Interviewer: The target is DNA polymerase III subunit chi from Candidatus Erwinia haradaeae: MTNVTFYLLPPENSSQETTIKDKLIYYLAHTNWCTGKRILISCPSEKEAVKIDQALWNQPTYSFVPHNLAQQGPSYGAPIEITWSNQVFTGPRNLLINLLPYLINSFSEFLEIIDFAPNEQPWKQLARNRYKKYQSLGYQIDIQKIRSEHI

The starting design is a 68-residue minibinder: MTKEEVDKLIDKAYDESYKAFKKEKEEIDKRSDLSEKEKFKEEYKAYKKYSFEYAEKVEKLRKKLKEQ

A model of the two together, with the target as the first chain:
């Protein structure tokens, strides 16, 4: 049975270097690695993937999180791999952290999915479409509303 | 092996690998033959090396616990 955790994001200040979503991604990657999971972070662009790859180096500070861009790490794959577009990744993996407005083709290979619903259109509606897809597949969905206050 | 014993070994692996990384970083920082950009590249390589060594130890330990 696939479990989905769906984070509802608050409105964001676009001037921030590191958004609430960014902080949550780094936290979730670290904590899920610590509980024994191998993770795929699927990004909308190379720019976003590189940003996350570099940030996991020191966010949170001293995390020592074992990560790499897909196809650039060891042959057995890093515990956390980061893709953009439809890149090949080293499997198998327990957890998909989806940063795309749509589902990757391999989404059904994961027993656990973390997804995000931005507060802004059209991304909010696209997230609702993904929610309906998960629901139609009989996935178990947990909704987590993230407050705009300090995280 | 108990979960507590595995967790202790994981903590030890973290400490050993991170300490080795910090030692190599100190040696890189001392290199007067490297530019700041080159030092950053070498530090990045060292971080990847030791974090992957740590990850390998952790995954082996977790596999042993799961198989009991």
């Amino acid at each position: 049975m696939t479990n989905v955790t769906f984070y509802l994001l608050p409105p964001e200040n676009s001037s921030q270097e590191t958004t609430i979503k960014d902080k949550l991604i780094y936290y979730l990657a670290h904590t899920n690695w610590c509980t024994g999971k191998r993770i795929l972070i699927s990004c909308p662009s190379e720019k976003e993937a590189v940003k996350i790859d570099q940030a996991l180096w020191n966010q949170p500070t001293y995390s020592f999180v074992p990560h790499n861009l897909a196809q650039q790490g060891p042959s057995y794959g890093a515990p956390i791999e980061i893709t953009w577009s439809n890149q090949v990744f080293t499997g198998p993996r327990n957890l998909l952290i989806n940063l795309l407005p749509y589902l990757i083709n391999s989404f059904s290979e994961f027993l656990e999915i973390i997804d995000f619903a931005p507060n802004e259109q059209p991304w909010k509606q696209l997230a609702r479409n993904r929610y309906k897809k998960y629901q139609s597949l009989g996935y178990q969905i947990d909704i987590q509303k993230i407050r705009s206050e300090h995280i | 092996m108990t979960k507590e014993e595995v967790d202790k070994l994981i903590d030890k692996a973290y400490d050993e690998s991170y300490k080795a990384f910090k030692k190599e970083k100190e040696e890189i920082d001392k290199r007067s033959d490297l530019s700041e950009k080159e030092k950053f590249k070498e530090e990045y390589k060292a971080y990847k090396k030791y974090s992957f060594e740590y990850a390998e130890k952790v995954e082996k330990l977790r596999k042993k616990l799961k198989e009991q």

Where do they meet?

Designer: Every structure and outcome here is predicted, and none is measured. The binder's first helix leans on the target's Phe64, in a loop. Its second runs from the target's helical Trp57, past Phe64 and Pro66, to Trp33, with the target's charged Asp53 and Arg38 alongside. Each trial is compared with the working design, the best so far.

Interviewer: Any binding benefit from S17M with K48Q?

Designer: None, the pair is a predicted liability. The binder's Ser17 rests against the target's Phe64, while its Lys48 forms a salt bridge with Asp53 and hydrogen-bonds to Asn68 and the His67 backbone. The variant has no reliable placement. Methionine may crowd Phe64, and glutamine lacks the charge for the bridge, so either could be responsible.

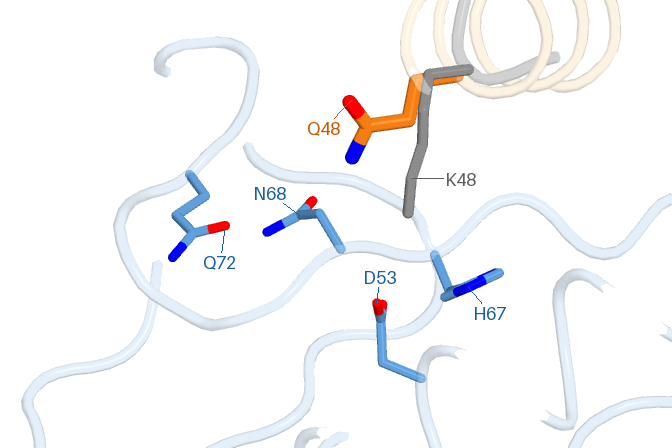
K48Q near the target's Asp53, His67 and Asn68, with the old side chain gray, the new one orange and target residues blue. These views use one predicted model apiece and draw its polar contacts as dashes; the discussion ignores those that don't recur across predictions.

Interviewer: Should I expect Y18F with E43D to boost binding?

Designer: No, expect about the same. On the first helix, Phe18 keeps the tyrosine's contact with the target's Phe64 and also touches its Tyr62. On the second, the shorter Asp43 still reaches the target's Trp57. Both swaps are conservative and preserve the packing, but neither is kept.

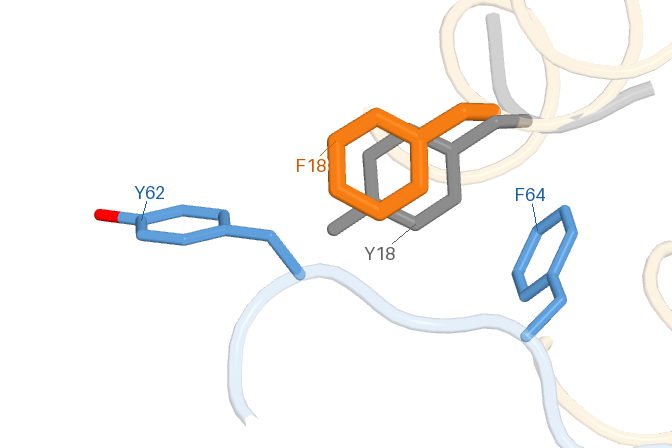
Y18F beside the target's Tyr62 and Phe64.

Interviewer: Briefly: Y50L with Y54I, and binding?

Designer: Predicted to impair it. Both tyrosines sit on the binder's second helix against the target's Phe64, and without them no convincing pose emerges. My inference is that smaller, branched side chains enclose that ring less well than broad aromatic faces.

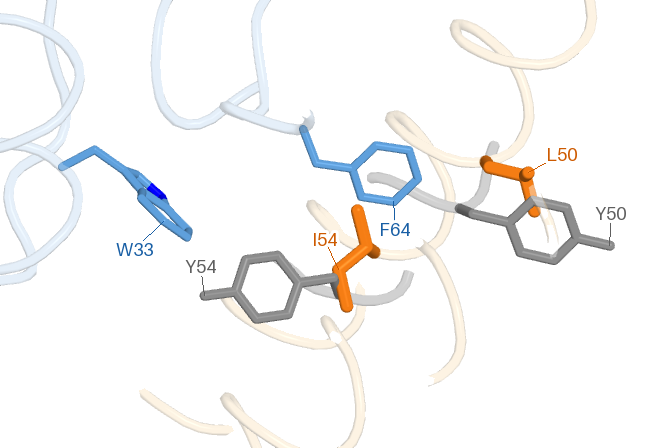
Y54I and Y50L with the target's Trp33 and Phe64.

Interviewer: Does binding gain anything from Y18R with R62K?

Designer: No, the prediction worsens. The binder's Tyr18 lies against the target's Phe64, and its Arg62 touches Gly36 and hydrogen-bonds to the backbone of Trp33 and Cys34. The new complex is too uncertain to read. A charge beside Phe64 may be unwelcome, or lysine may fail to reproduce arginine's spread of hydrogen-bond donors.

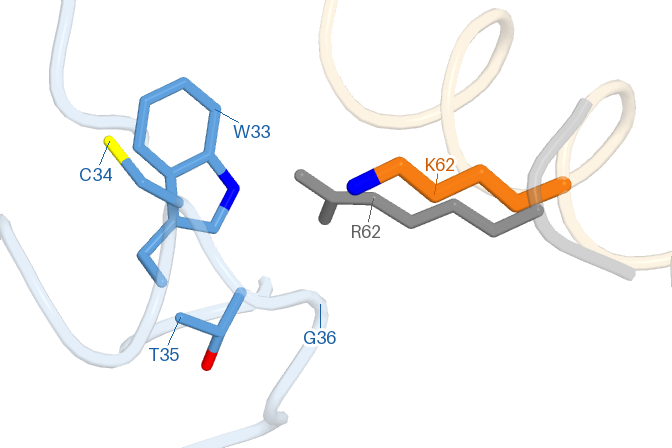
R62K near the target's Trp33, Cys34 and Gly36.

Interviewer: Should I expect a boost from K48N with A55F?

Designer: No, expect a decline. The binder's Ala55 nestles among the target's Trp33, Pro66 and Pro79, where a phenyl ring may not fit. Asparagine at 48 is also shorter than lysine and cannot form the bridge to the target's Asp53. With no dependable pose, both explanations remain inferences.

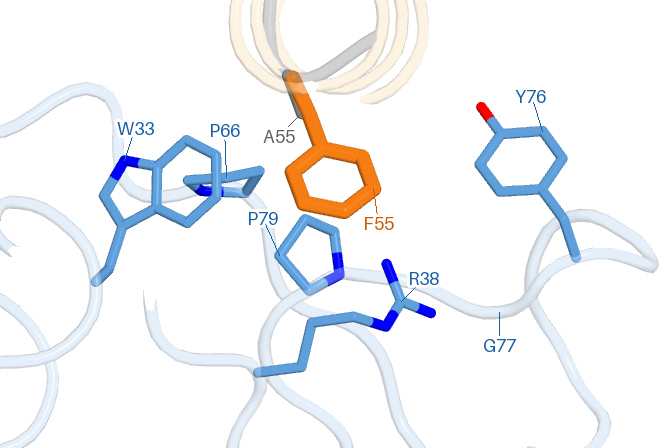
A55F, laid onto the earlier design's pose, among the target's Trp33, Pro66 and Pro79.

Interviewer: In short, what do Y47S and R62Y do to binding?

Designer: They weaken it, by prediction. The binder's Tyr47 spans the target's Trp57 and Phe64 and hydrogen-bonds to the backbone of Phe64 and Val65. Serine is probably too short for that, and tyrosine is unlikely to copy Arg62's bonds to the target backbone. The variant finds no clear position.

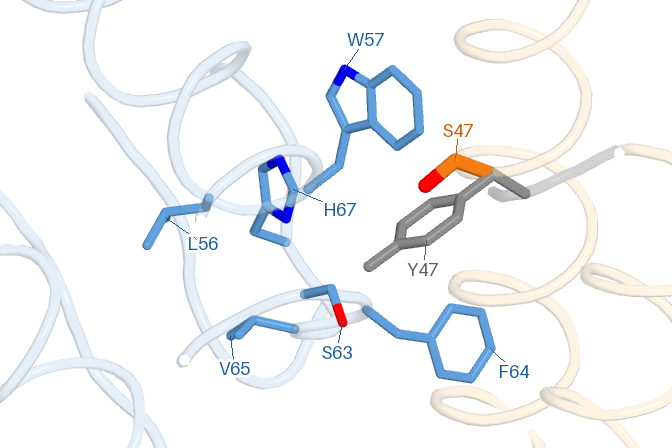
Y47S facing the target's Trp57, Phe64 and Val65.

Interviewer: Any benefit from Y47R alone?

Designer: None, it's a computed liability. This swap by itself leaves the binder without a trustworthy pose. Arginine has length and can donate hydrogen bonds, so I infer that the space between the target's Trp57 and Phe64 suits tyrosine's uncharged ring and hydroxyl. That fits the serine result too.

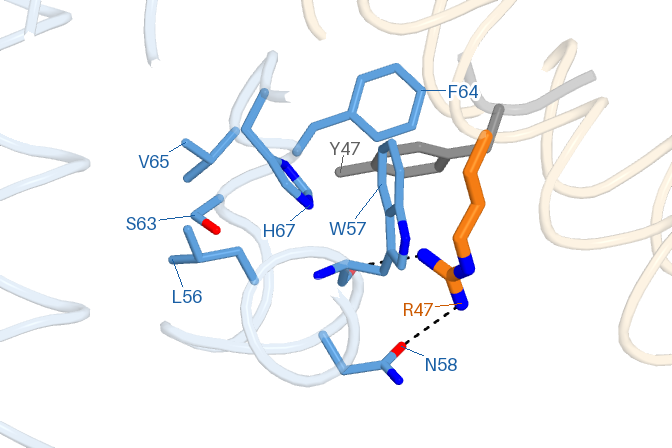
Y47R near the target's Trp57, Phe64, Val65 and His67.

Interviewer: Should I expect F52Y with Y54G to strengthen binding?

Designer: No, a decline is likely. The binder's Phe52 fits against the target's Pro66, His67, Asn68, Pro74 and Ala78, where an added hydroxyl may be awkward. Glycine removes the binder's Tyr54 ring from Phe64 and tends to destabilize helices. The placement becomes uncertain, and I can't separate the causes.

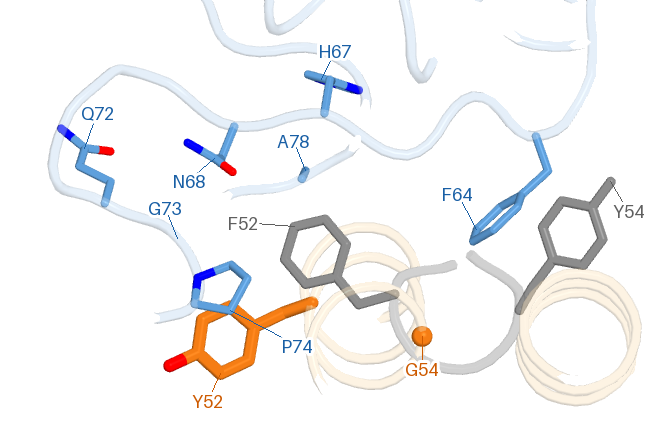
F52Y and Y54G with the target's Phe64, His67, Asn68, Pro74 and Ala78.

Interviewer: Briefly: Y14K with F40Y, and binding?

Designer: Predicted to improve it greatly, so this becomes the working design. The binder's Tyr14 touches the target's Phe64 and hydrogen-bonds to the Tyr62 backbone. Lys14 keeps both contacts, adds a bond to the Ser63 backbone and lies along Tyr62 and Ser63, perhaps because a flexible chain follows the loop well. Tyr40 covers the target's Trp57 as phenylalanine does, and the binder's Tyr54 gains a hydrogen bond to Trp33. The credit belongs to the pair.

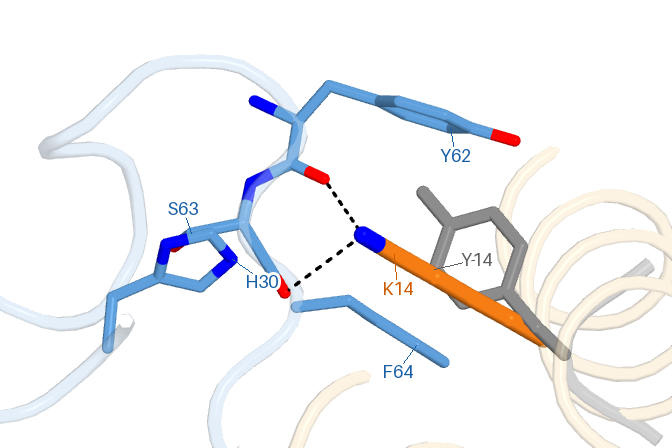
Y14K beside the target's Tyr62, Ser63 and Phe64.

Interviewer: Any binding benefit from S51A with E59Y?

Designer: None, they're a large predicted liability. Like serine, Ala51 touches the target's Phe64 and Pro66. But the binder's Glu59 lies against Trp33 and forms a salt bridge with Arg38, whereas Tyr59 holds no lasting contact. The binder's Phe52 also slips off Pro66, His67 and Ala78, though its Tyr40 gains a bond to Trp57. The lost bridge is a plausible cause.

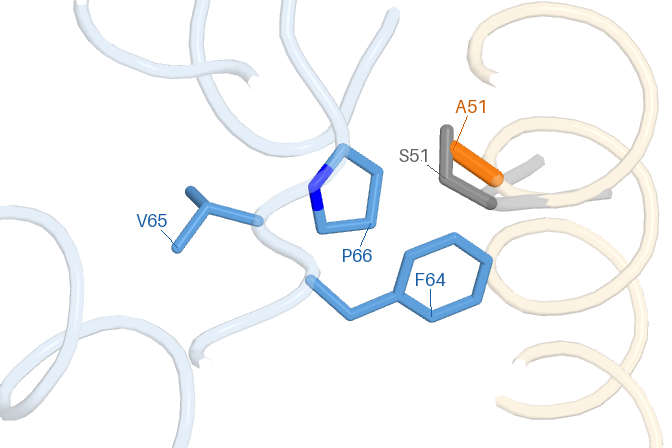
S51A against the target's Phe64, Val65 and Pro66.

Interviewer: Should I expect D15G with A55I to boost binding?

Designer: No, expect a steep decline. Gly15 loses the aspartate's hydrogen bond to the target's Tyr62. Ile55 keeps Pro66 and Pro79 but trades Trp33 for Pro74 and Ala78. Despite new contacts elsewhere, the binder's Phe21 leaves Phe64, its Phe52 leaves Pro66, and its Tyr47 loses the Val65 backbone bond. Extra bulk at 55 may be shifting the interface.

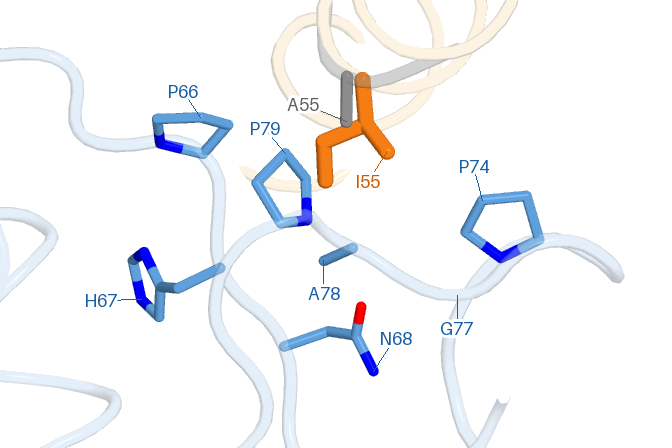
A55I, with the old binder laid onto the new pose, near the target's Pro66, Pro74, Ala78 and Pro79.

Interviewer: Y40R with E59W?

Designer: They impair predicted binding. Arg40 still lies on the target's Trp57, as the tyrosine does. Trp59 gives up glutamate's contacts with Trp33 and Arg38 and finds no stable replacement. That again suggests an acid belongs opposite Arg38, although the swap at 40 may contribute.

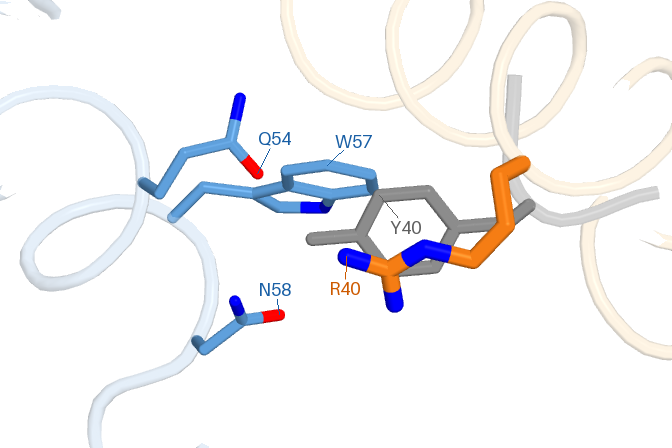
Y40R near the target's Gln54, Trp57 and Asn58.

Interviewer: Is there any benefit from S51A with A55W?

Designer: None, predicted binding falls sharply. The binder's Ser51 and Ala55 both meet the target's Pro66, and the variant has no credible pose. Tryptophan probably overfills the space by Trp33 and Pro79. Still, Ala51 also appears in an earlier steep decline, so I can't clear it.

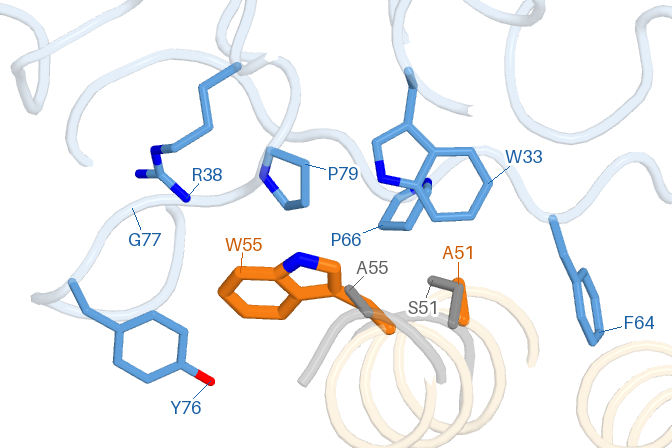
A55W and S51A among the target's Trp33, Phe64, Pro66 and Pro79.

Interviewer: Should I expect F21Y to boost binding?

Designer: Yes, a boost is likely, and it joins the working design. On the binder's first helix, the ring stays against the target's Phe64 while the new hydroxyl hydrogen-bonds to Trp57, which plausibly explains the gain. Meanwhile the binder's Lys14 loses its bonds to the target backbone and its Tyr18 loses touch with Tyr62, so those contacts seem dispensable here.

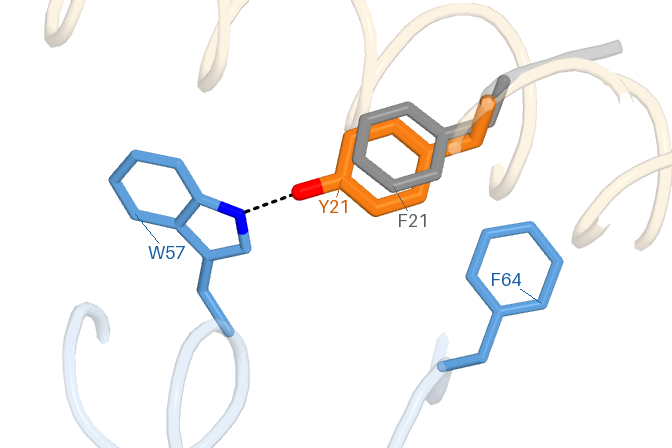
F21Y with the target's Trp57 and Phe64.

Interviewer: Briefly: Y44R and binding?

Designer: No appreciable predicted effect. The binder's Tyr44 hydrogen-bonds to the target's Asp53 and touches Trp57 and His67. Arginine forms a salt bridge with Asp53 and keeps Trp57, but drops His67. The gain and loss may cancel, and tyrosine stays.

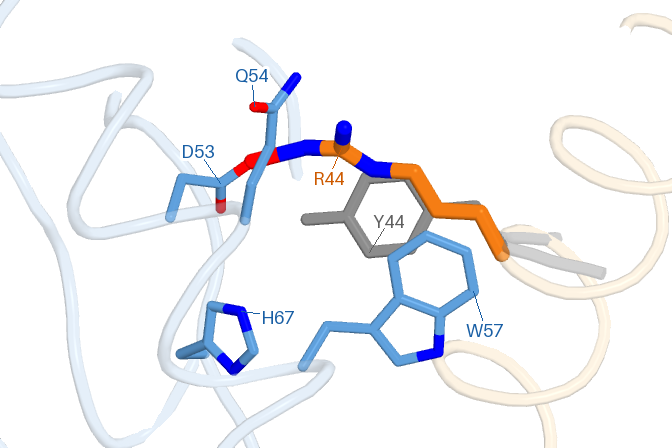
Y44R near the target's Asp53, Trp57 and His67.

Interviewer: Any binding benefit from E43R?

Designer: No benefit and no harm in the prediction, so glutamate stays. Either side chain rests against the target's Trp57. With aspartate tolerated too, charge seems to matter little at this position on the second helix.

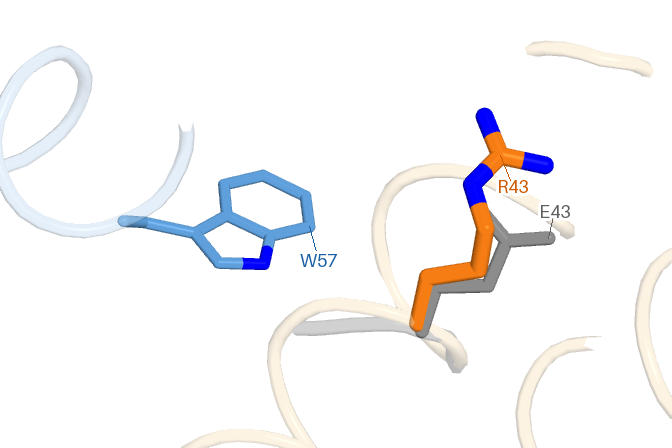
E43R beside the target's Trp57.

Interviewer: Should I expect K48M with E59R to improve binding?

Designer: No, expect a large decline, with the binder in a different pose. Met48 exchanges lysine's hydrogen bond to the target's Asn68 for packing on Trp33 and Pro66. Arg59 leaves Trp33 and Arg38 to touch the target's Asn58 and Pro60 and bond to Thr61 and the Gln59 backbone. Losing the salt bridge, perhaps with added repulsion from Arg38, could contribute, but the swaps aren't separated.

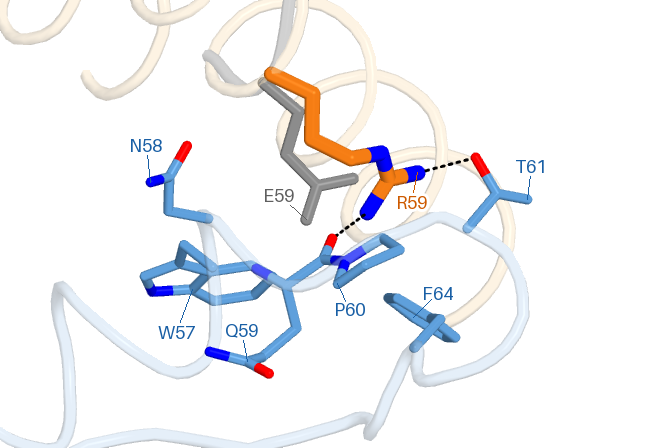
E59R, with the old binder laid onto the new pose, near the target's Asn58, Gln59, Pro60 and Thr61.

Interviewer: Briefly: S51T with V58A, and binding?

Designer: Predicted to improve it, and both are kept. Thr51 retains serine's contacts with the target's Phe64 and Pro66 and adds Val65, perhaps filling a small gap with its methyl group. Ala58 still touches the target's Trp33, as valine does, and alanine favors helices. Either swap could supply the gain.

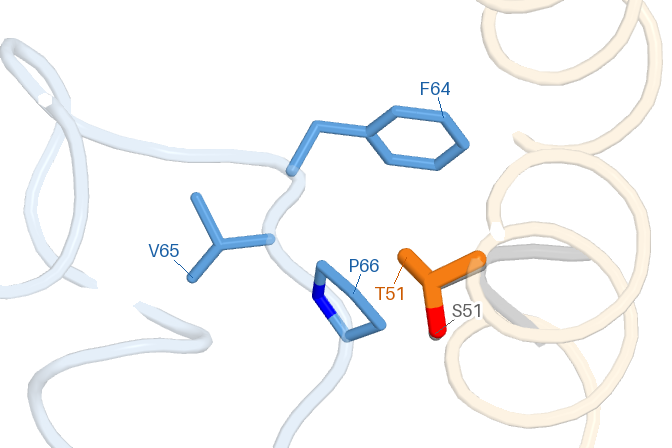
S51T against the target's Phe64, Val65 and Pro66.

Interviewer: Which design comes out best overall?

Designer: This one, carrying Y14K, F21Y, F40Y, S51T and V58A, with a confidently modelled interface and far better predicted binding than the start: MTKEEVDKLIDKAKDESYKAYKKEKEEIDKRSDLSEKEKYKEEYKAYKKYTFEYAEKAEKLRKKLKEQ

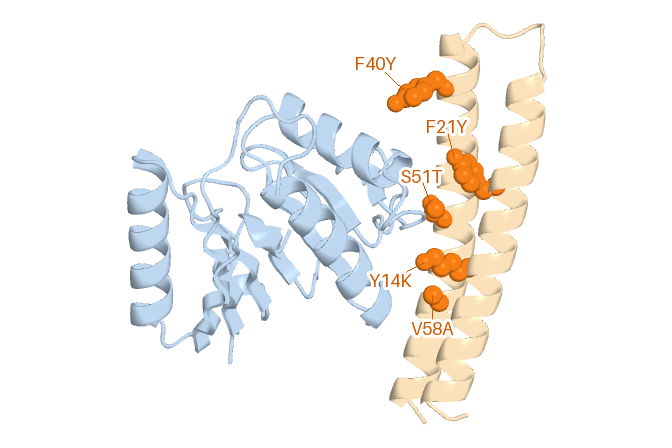
The whole final complex, with the target pale blue, the binder pale orange and side chains that differ from the start as orange spheres.

Interviewer: So what does this target want from a binder?

Designer: The predictions favor aromatic packing around the target's Phe64 and Trp57. The clearest evidence is for the binder's Tyr47 and Tyr21, each combining a ring with a hydrogen-bonding hydroxyl. Paired swaps also support rings at binder positions 18, 50, 52 and 54, Lys14 together with Tyr40, and the compact Thr51 together with Ala58.

Around that core, they favor the binder's Glu59 opposite the target's Arg38, its Lys48 near Asn68, and its Arg62 at the backbone of Trp33 and Cys34. Binder position 43 tolerates either charge, and 44 accepts tyrosine or arginine facing Asp53.

Avoid replacing the binder's Tyr47, enlarging its Ala55 beside the target's prolines, or removing the acid at 59. The last two warnings rest on paired swaps, but every variant tried at those positions is predicted to bind worse.